Nanobody edits against a Fretibacterium toxin-antitoxin repressor

The nanobody covers an exposed strand and the neighbouring helices of its target, the cytotoxic translational repressor of a Fretibacterium toxin-antitoxin stability system. This surface is a hydrophobic patch with charged residues around its rim. All structures and rankings here come from computation, and no affinity has been measured.

Target sequence: MMWTVTVMPTAEKQLARIPNPDKGRILAAIVALEDGIEGRDVRPLAGGRDYRLRVGKWRVLMDVDDENLAIYINRVGPRGDVYK

Starting nanobody, numbered sequentially rather than by an antibody scheme: EVQLQASGGGFVQPGGSLRLSCAASGYNIAIYAMGWFRQAPGKEREFVSAIGRFSGGKTYYADSVKGRFTISRDNSKNTVYLQMNSLRAEDTATYYCAPAEFSENLRSESAYDYWGQGTQVTVSS

The two are predicted to dock like this:
């Protein structure tokens, strides 16, 4: 089942500031979400459709829309900063 | 080492259609934004269309092609397409595709890291 994955403007700016090789690892993990979140290092956040994907020391906050098979990447950052 | 191959160009009558393909080897284009630019002889290269990274990438079009051209991507084939309908003589040009590491300012040539060889589109009676 194929999911539509979209990186939102804030997350694009955050990704631009992340140096390789970490940026490459994050991007690879995000592209894998096109196959869905099952079996990946993803956990729900409090309420709603909010989830976090873990990639090493980095966290990817995302909105998962099961009805439309869509994932929106909202924020990317280090563990301590991504939730602020 | 990385190669971009634009193809699908040719001769077509006004009002006709062509589909251009931009296929990559040596890297995964799914993680890049991709753009189409064109250049007629004696003119500067101009923006045509772009698509953001991943399957949900946002699409962008030059005003002159909106409603006639459609950009799409098929990441399983490592390819981006430009469907060109209702072609006009002023669409005659060499068309180039290029990747961008970041999805900002995709209408500008400066956003793109590398340019492949182009494919010629000629719209003539």

In CDR2, binder F54 lies on the target's V5, V7, L27, I30 and V31, while S55 and G56 hydrogen-bond along the strand. Binder R53 and E101 form salt bridges with target E12 and K23, respectively. Each mutant is compared with the reference, the best design so far, which begins as this sequence. Edits are always in the binder.

The first mutant changes S to T at position 55. The serine hydrogen-bonds to the backbone of target W3 and V5, and to E34. The mutant scores below the reference and has no reliable pose. Threonine keeps the hydroxyl, so its extra methyl may be awkward in this setting.

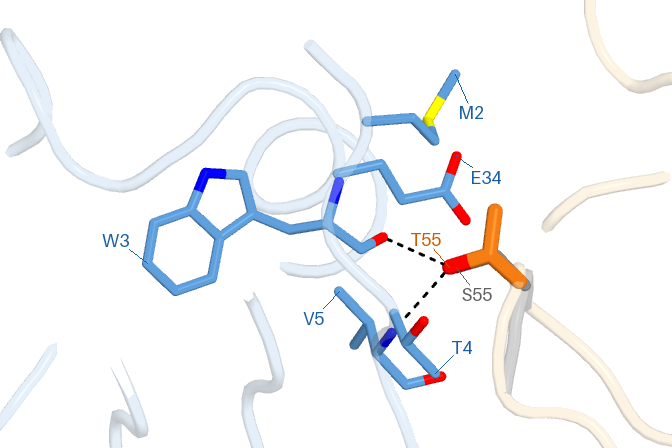
S to T at position 55 near target W3, V5 and E34, with the old side chain gray, the new one orange and target residues blue. These views use one predicted model apiece and draw its polar contacts as dashes; some don't hold up in repeat predictions, and the text doesn't count them.

Next come G to S at position 56 and E to S at position 104. The glycine backbone bonds to target V5 and T6, and the glutamate grazes K13. This pair ranks lower, and its placement is uncertain. A side chain at 56 may disturb the strand pairing, though the lost charge could also matter.

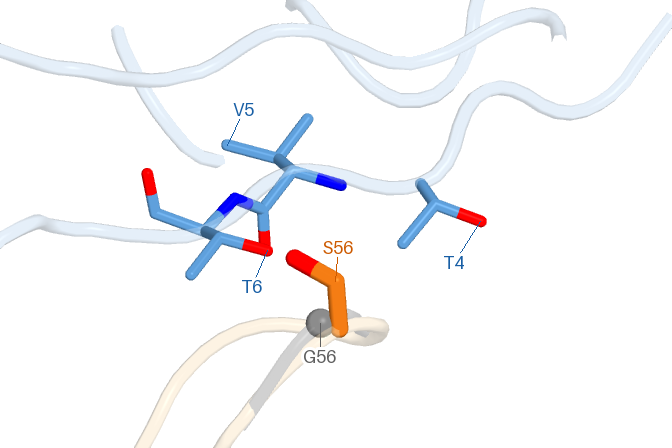
G to S at position 56, overlaid on the reference pose by target T4, V5 and T6.

Another mutant combines A to H at position 30, F to Y at position 54 and S to Y at position 55. A30 brushes target V31, F54 covers the hydrophobic patch, and S55 bonds to the strand and E34. The edits are predicted to weaken binding, and no dependable pose emerges. Three larger side chains may crowd this region.

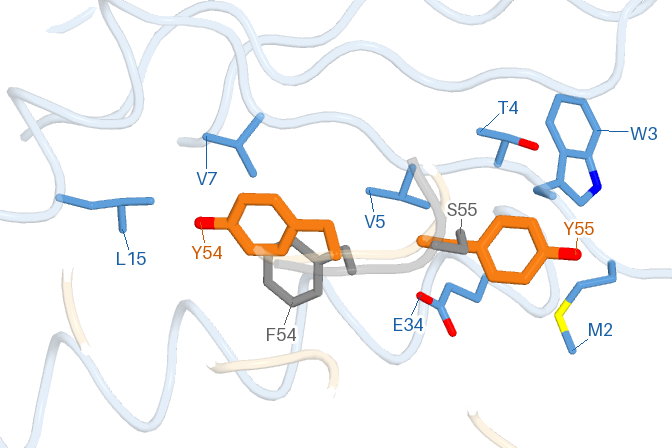
F to Y at position 54 and S to Y at position 55, overlaid on the reference pose near target V5, V7 and E34.

R to Y at position 53 is tried with G to S at position 56. The arginine pairs with target E12 and rests on L27, while the glycine bonds to V5 and T6. The result ranks lower, without a clear binding mode. Tyrosine cannot form the salt bridge, but either edit could be responsible.

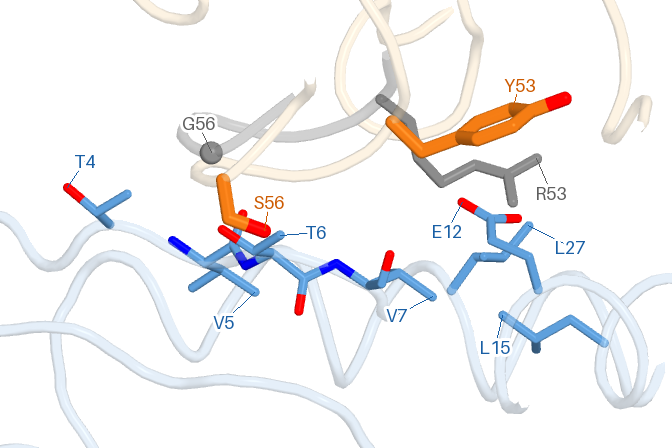
R to Y at position 53 and G to S at position 56, overlaid on the reference pose near target E12, L27 and V5.

A to H at position 33 alters a CDR1 residue with no consistent target contact. This mutant scores above the starting design and becomes the reference. The histidine just reaches target E12. A polar ring plausibly suits that carboxylate, although so light a contact explains little by itself.

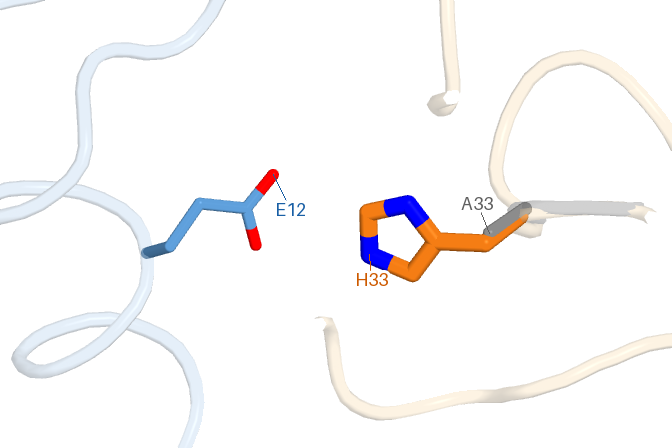
A to H at position 33 beside target E12.

With H33 in place, a mutant makes H to D at position 33, R to H at position 53 and G to Y at position 56. H33 grazes target E12, R53 pairs with it while lying near the like charge of K23, and G56 follows the strand. It ranks far lower and cannot be placed reliably. Adding an acid near E12 while removing its positive partner is probably unfavorable, as may be the bulk at 56.

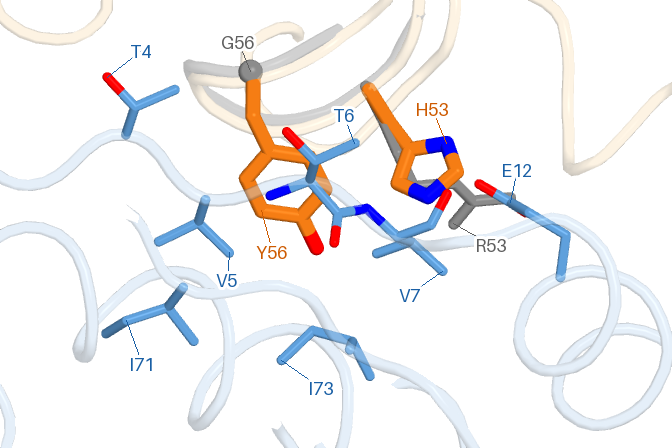
R to H at position 53 and G to Y at position 56, overlaid on the reference pose near target E12, V5 and T6.

The next set is R to Y at position 53, S to K at position 55 and F to W at position 102. The old residues contact target E12 and L27, the strand and E34, and A16, respectively. Predicted binding weakens sharply, and the pose is unresolved. Lysine might complement E34, but any such gain seems outweighed by lost polar contacts or added bulk.

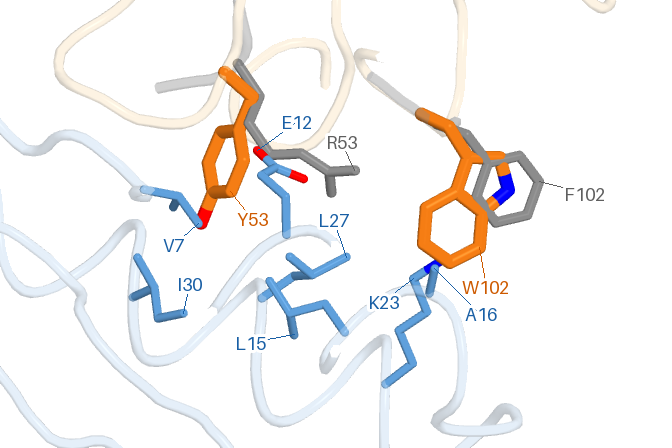
R to Y at position 53 and F to W at position 102, overlaid on the reference pose near target E12, A16 and L27.

Y to L at position 32 accompanies R to N at position 53 and G to S at position 56. Y32 has no regular target contact, whereas R53 holds E12 and G56 holds the strand. The mutant scores far below the reference, with no trustworthy pose. Short, neutral asparagine is probably a poor substitute for arginine, though it is not tested alone.

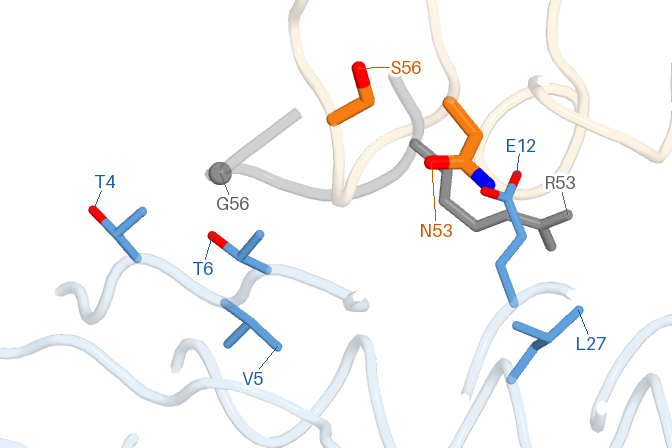
R to N at position 53 and G to S at position 56, with target E12, L27, V5 and T6.

S to P at position 55 replaces the serine bonded to target W3, V5 and E34. It ranks lower, and the model settles on no firm arrangement. Proline lacks both a hydroxyl and a backbone NH, so it likely forfeits those hydrogen bonds.

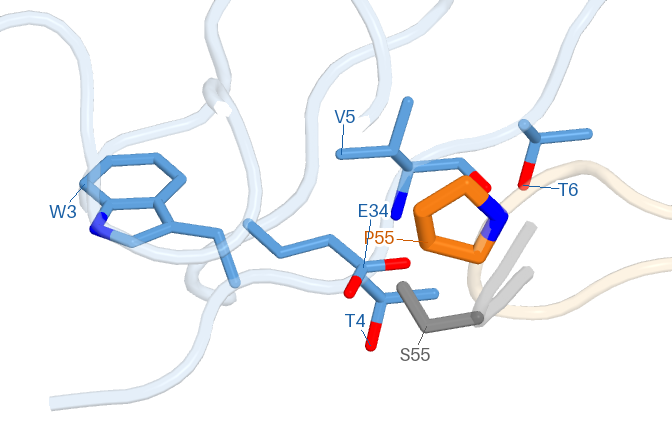
S to P at position 55, overlaid on the reference pose by target W3, V5 and E34.

A to Y at position 30 is paired with F to Y at position 54. The alanine skims target V31, and the phenylalanine sits among valines, leucine and isoleucine. The pair is predicted to weaken binding greatly and leaves the pose in doubt. Burying a hydroxyl in that patch could be costly, but both mutants carrying Y54 also enlarge position 30, so the cause stays open.

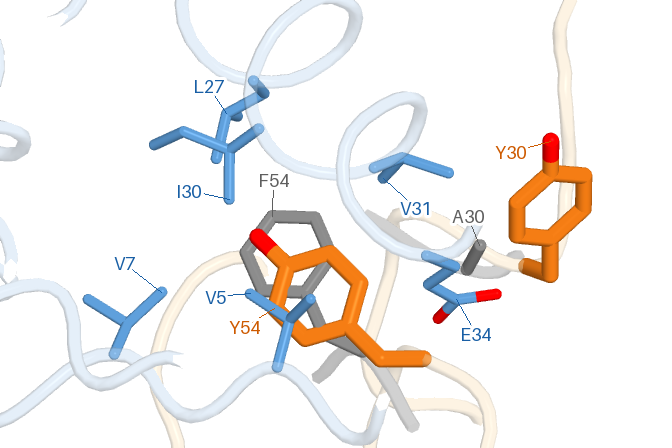
F to Y at position 54 and A to Y at position 30, with target V5, V7, L27, I30 and V31.

Another combination is R to N at position 53, F to Y at position 102 and S to V at position 103. R53 pairs with target E12, F102 rests on A16, and S103 now only brushes E12. The mutant scores below the reference and docks without confidence. Stripping polar partners from around E12 is one likely cause.

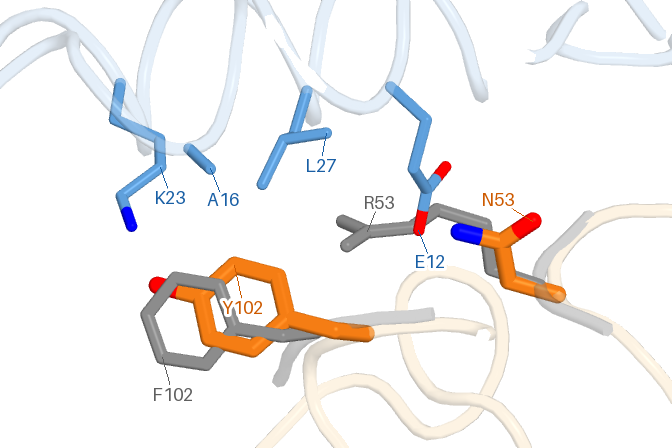
R to N at position 53 and F to Y at position 102, near target E12, A16 and K23.

I to T at position 31 comes with F to L at position 102. The isoleucine lies against target L27 and the phenylalanine against A16. This mutant ranks far higher and becomes the reference. T31 keeps the L27 contact, while L102 settles against E12 and K13. Binder E101 gains contact with A16, and S55 loses a hydrogen bond to E34. The smaller leucine may let CDR3 sit more snugly on the helix, but the edits share the credit.

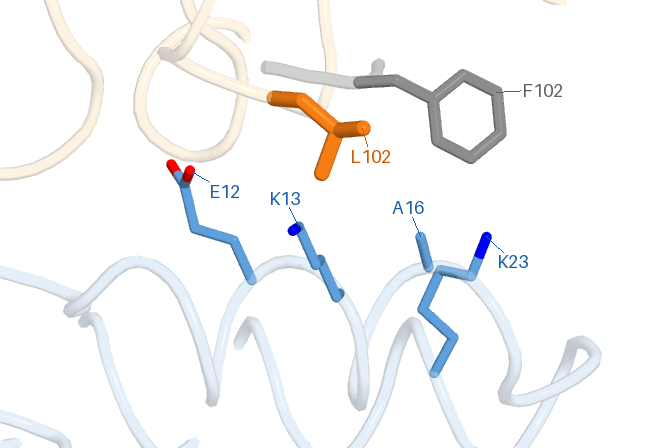
F to L at position 102, with target E12, K13, A16 and K23.

From there, a mutant makes S to T at position 55, L to F at position 102 and E to D at position 104. S55 bonds to target W3, V5 and E34, L102 leans on E12 and K13, and E104 grazes K13. It scores far below the reference. T55 keeps the bonds and adds contact with M2, F102 returns to A16, and D104 makes no lasting contact. Binder H33 and S103 lose hydrogen bonds to E12, and E101 leaves A16. This suggests a poorer fit on the helix, despite added contacts at L27 and T6.

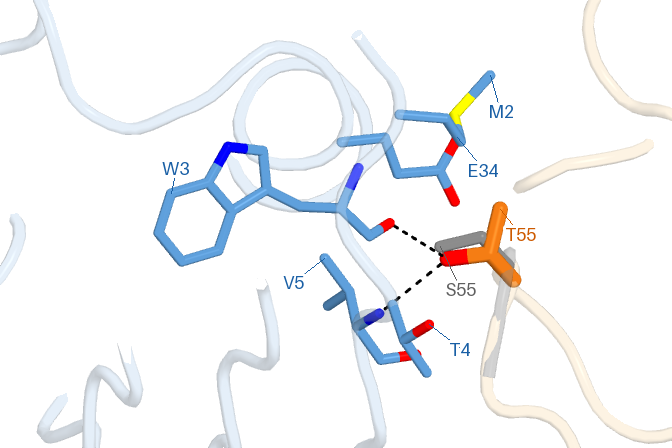
S to T at position 55, with target M2, W3, V5 and E34.

H to G at position 33, R to N at position 53 and S to N at position 55 are made together. In the reference, H33 hydrogen-bonds to target E12, R53 forms a salt bridge with it, and S55 bonds to the strand and E34. The mutant ranks far lower and yields no convincing pose. Removing two partners of E12 at once probably contributes.

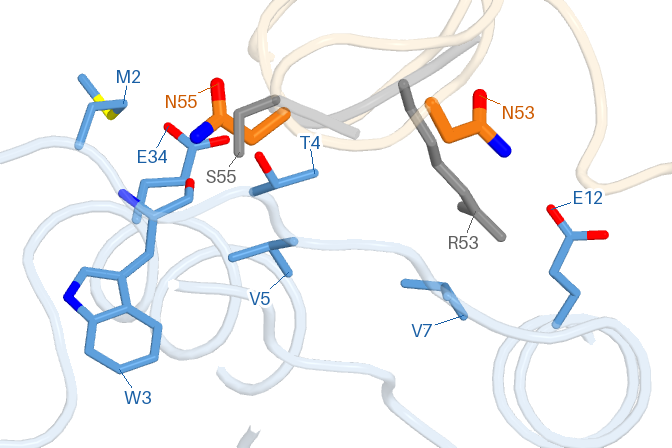
R to N at position 53 and S to N at position 55, overlaid on the reference pose near target E12, V5 and E34.

R to F at position 53 changes only the arginine that lies against target E12 and pairs with its charge. It is predicted to weaken binding substantially. The ring touches V7 and E12, but the salt bridge is gone. Binder S55 trades its W3 bond for another to E34, and E101 leaves A16. Hydrophobic contact apparently cannot replace the charge pair.

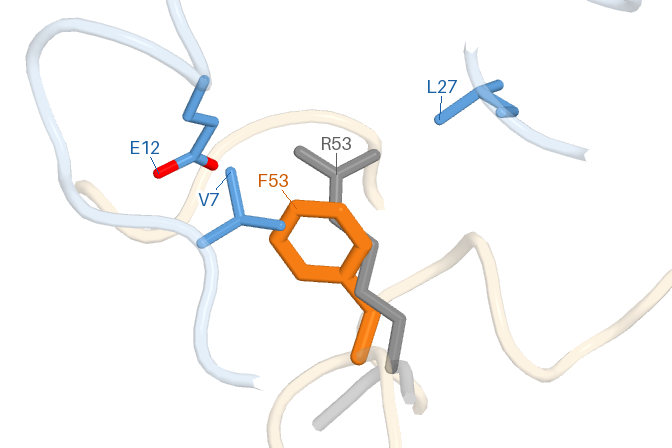
R to F at position 53, with target V7, E12 and L27.

S to F at position 55 again edits the serine bonded to target W3, V5 and E34. The mutant scores below the reference. F55 lies against M2 and E34 and keeps its backbone bond to E34, but the W3 and V5 bonds disappear, as does the bond from binder G56 to V5. The ring probably gives too little in return for those polar contacts.

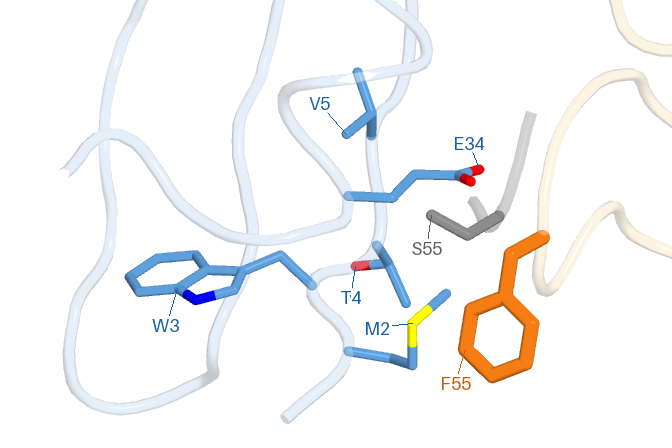
S to F at position 55, with target M2, W3, V5 and E34.

S to T at position 55 is combined with L to F at position 102. The serine bonds to the strand and target E34, and the leucine contacts E12 and K13. The pair ranks far lower. T55 retains the bonds and touches M2, while F102 shifts to A16 and binder E101 loses its contact there. A large drop thus occurs without the edit at 104. Phenylalanine may be displacing E101, though threonine could share the blame.

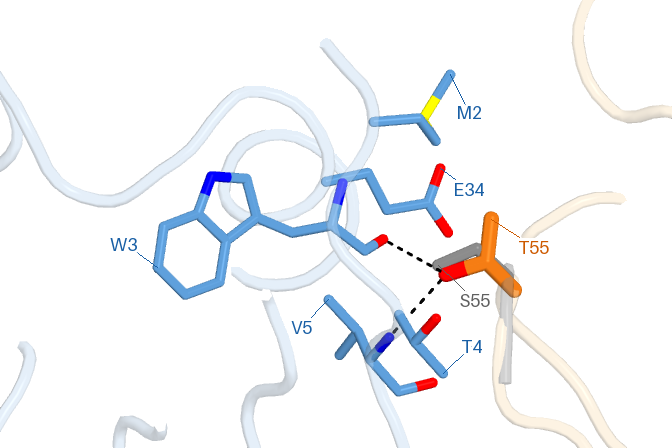
S to T at position 55 beside target M2, W3, V5 and E34.

T to Y at position 31 joins S to T at position 55 and A to G at position 111. T31 rests on target L27, S55 bonds to W3, V5 and E34, and A111 has no stable target contact. The mutant scores above the reference and replaces it. Y31 spans L27 and A28, T55 hydrogen-bonds to E34 through both backbone and side chain, and G111 still makes no stable contact. The W3 and V5 bonds from position 55 are lost, along with the G56 bond to V5. Broader helix coverage may compensate, but no edit is isolated, and T55 alone ranked lower in the starting design.

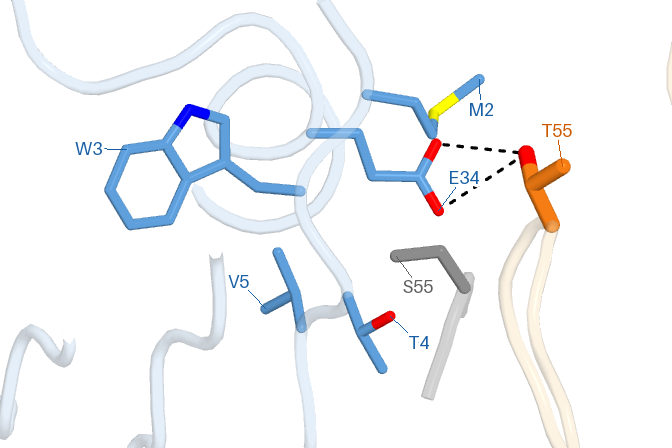
S to T at position 55 among target M2, W3, V5 and E34.

That mutant is the best overall. It carries Y31, H33, T55, L102 and G111, ranks far higher than the start and has a confidently modelled interface.

Final nanobody: EVQLQASGGGFVQPGGSLRLSCAASGYNIAYYHMGWFRQAPGKEREFVSAIGRFTGGKTYYADSVKGRFTISRDNSKNTVYLQMNSLRAEDTATYYCAPAELSENLRSESGYDYWGQGTQVTVSS

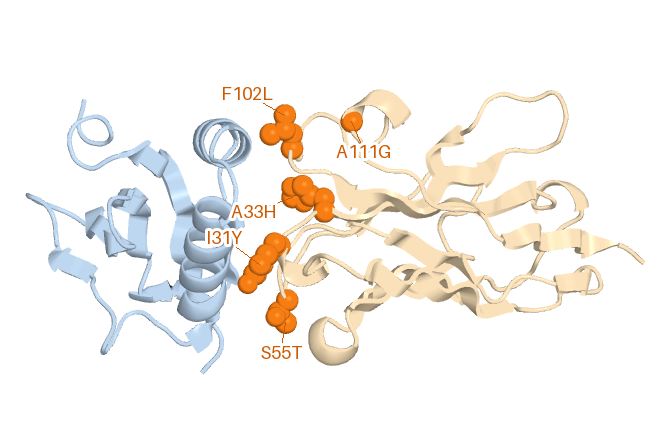
The final complex, with the target pale blue, the binder pale orange and side chains that differ from the start as orange spheres.

The predictions favor surrounding target E12 with polar partners: a salt bridge from binder R53 and hydrogen bonds from H33 and S103. Every mutant lacking R53 ranks lower. The target's V5, V7, I30 and V31 suit the nonpolar ring of F54, with Y31 covering L27 and A28 nearby. In CDR3, the favored design sets a modest aliphatic residue, L102, against E12 and K13, while the acidic E101 and E104 pair with target K23 and K13. Position 55 does best with a small hydroxyl side chain near E34, serine or threonine depending on its neighbours.

The predictions argue against losing the charge at 53 and against proline or large residues at 55. Tyrosine at 54, larger residues at 30, any side chain at 56 and aromatic replacements at 102 also look unpromising, although that evidence comes only from combined edits.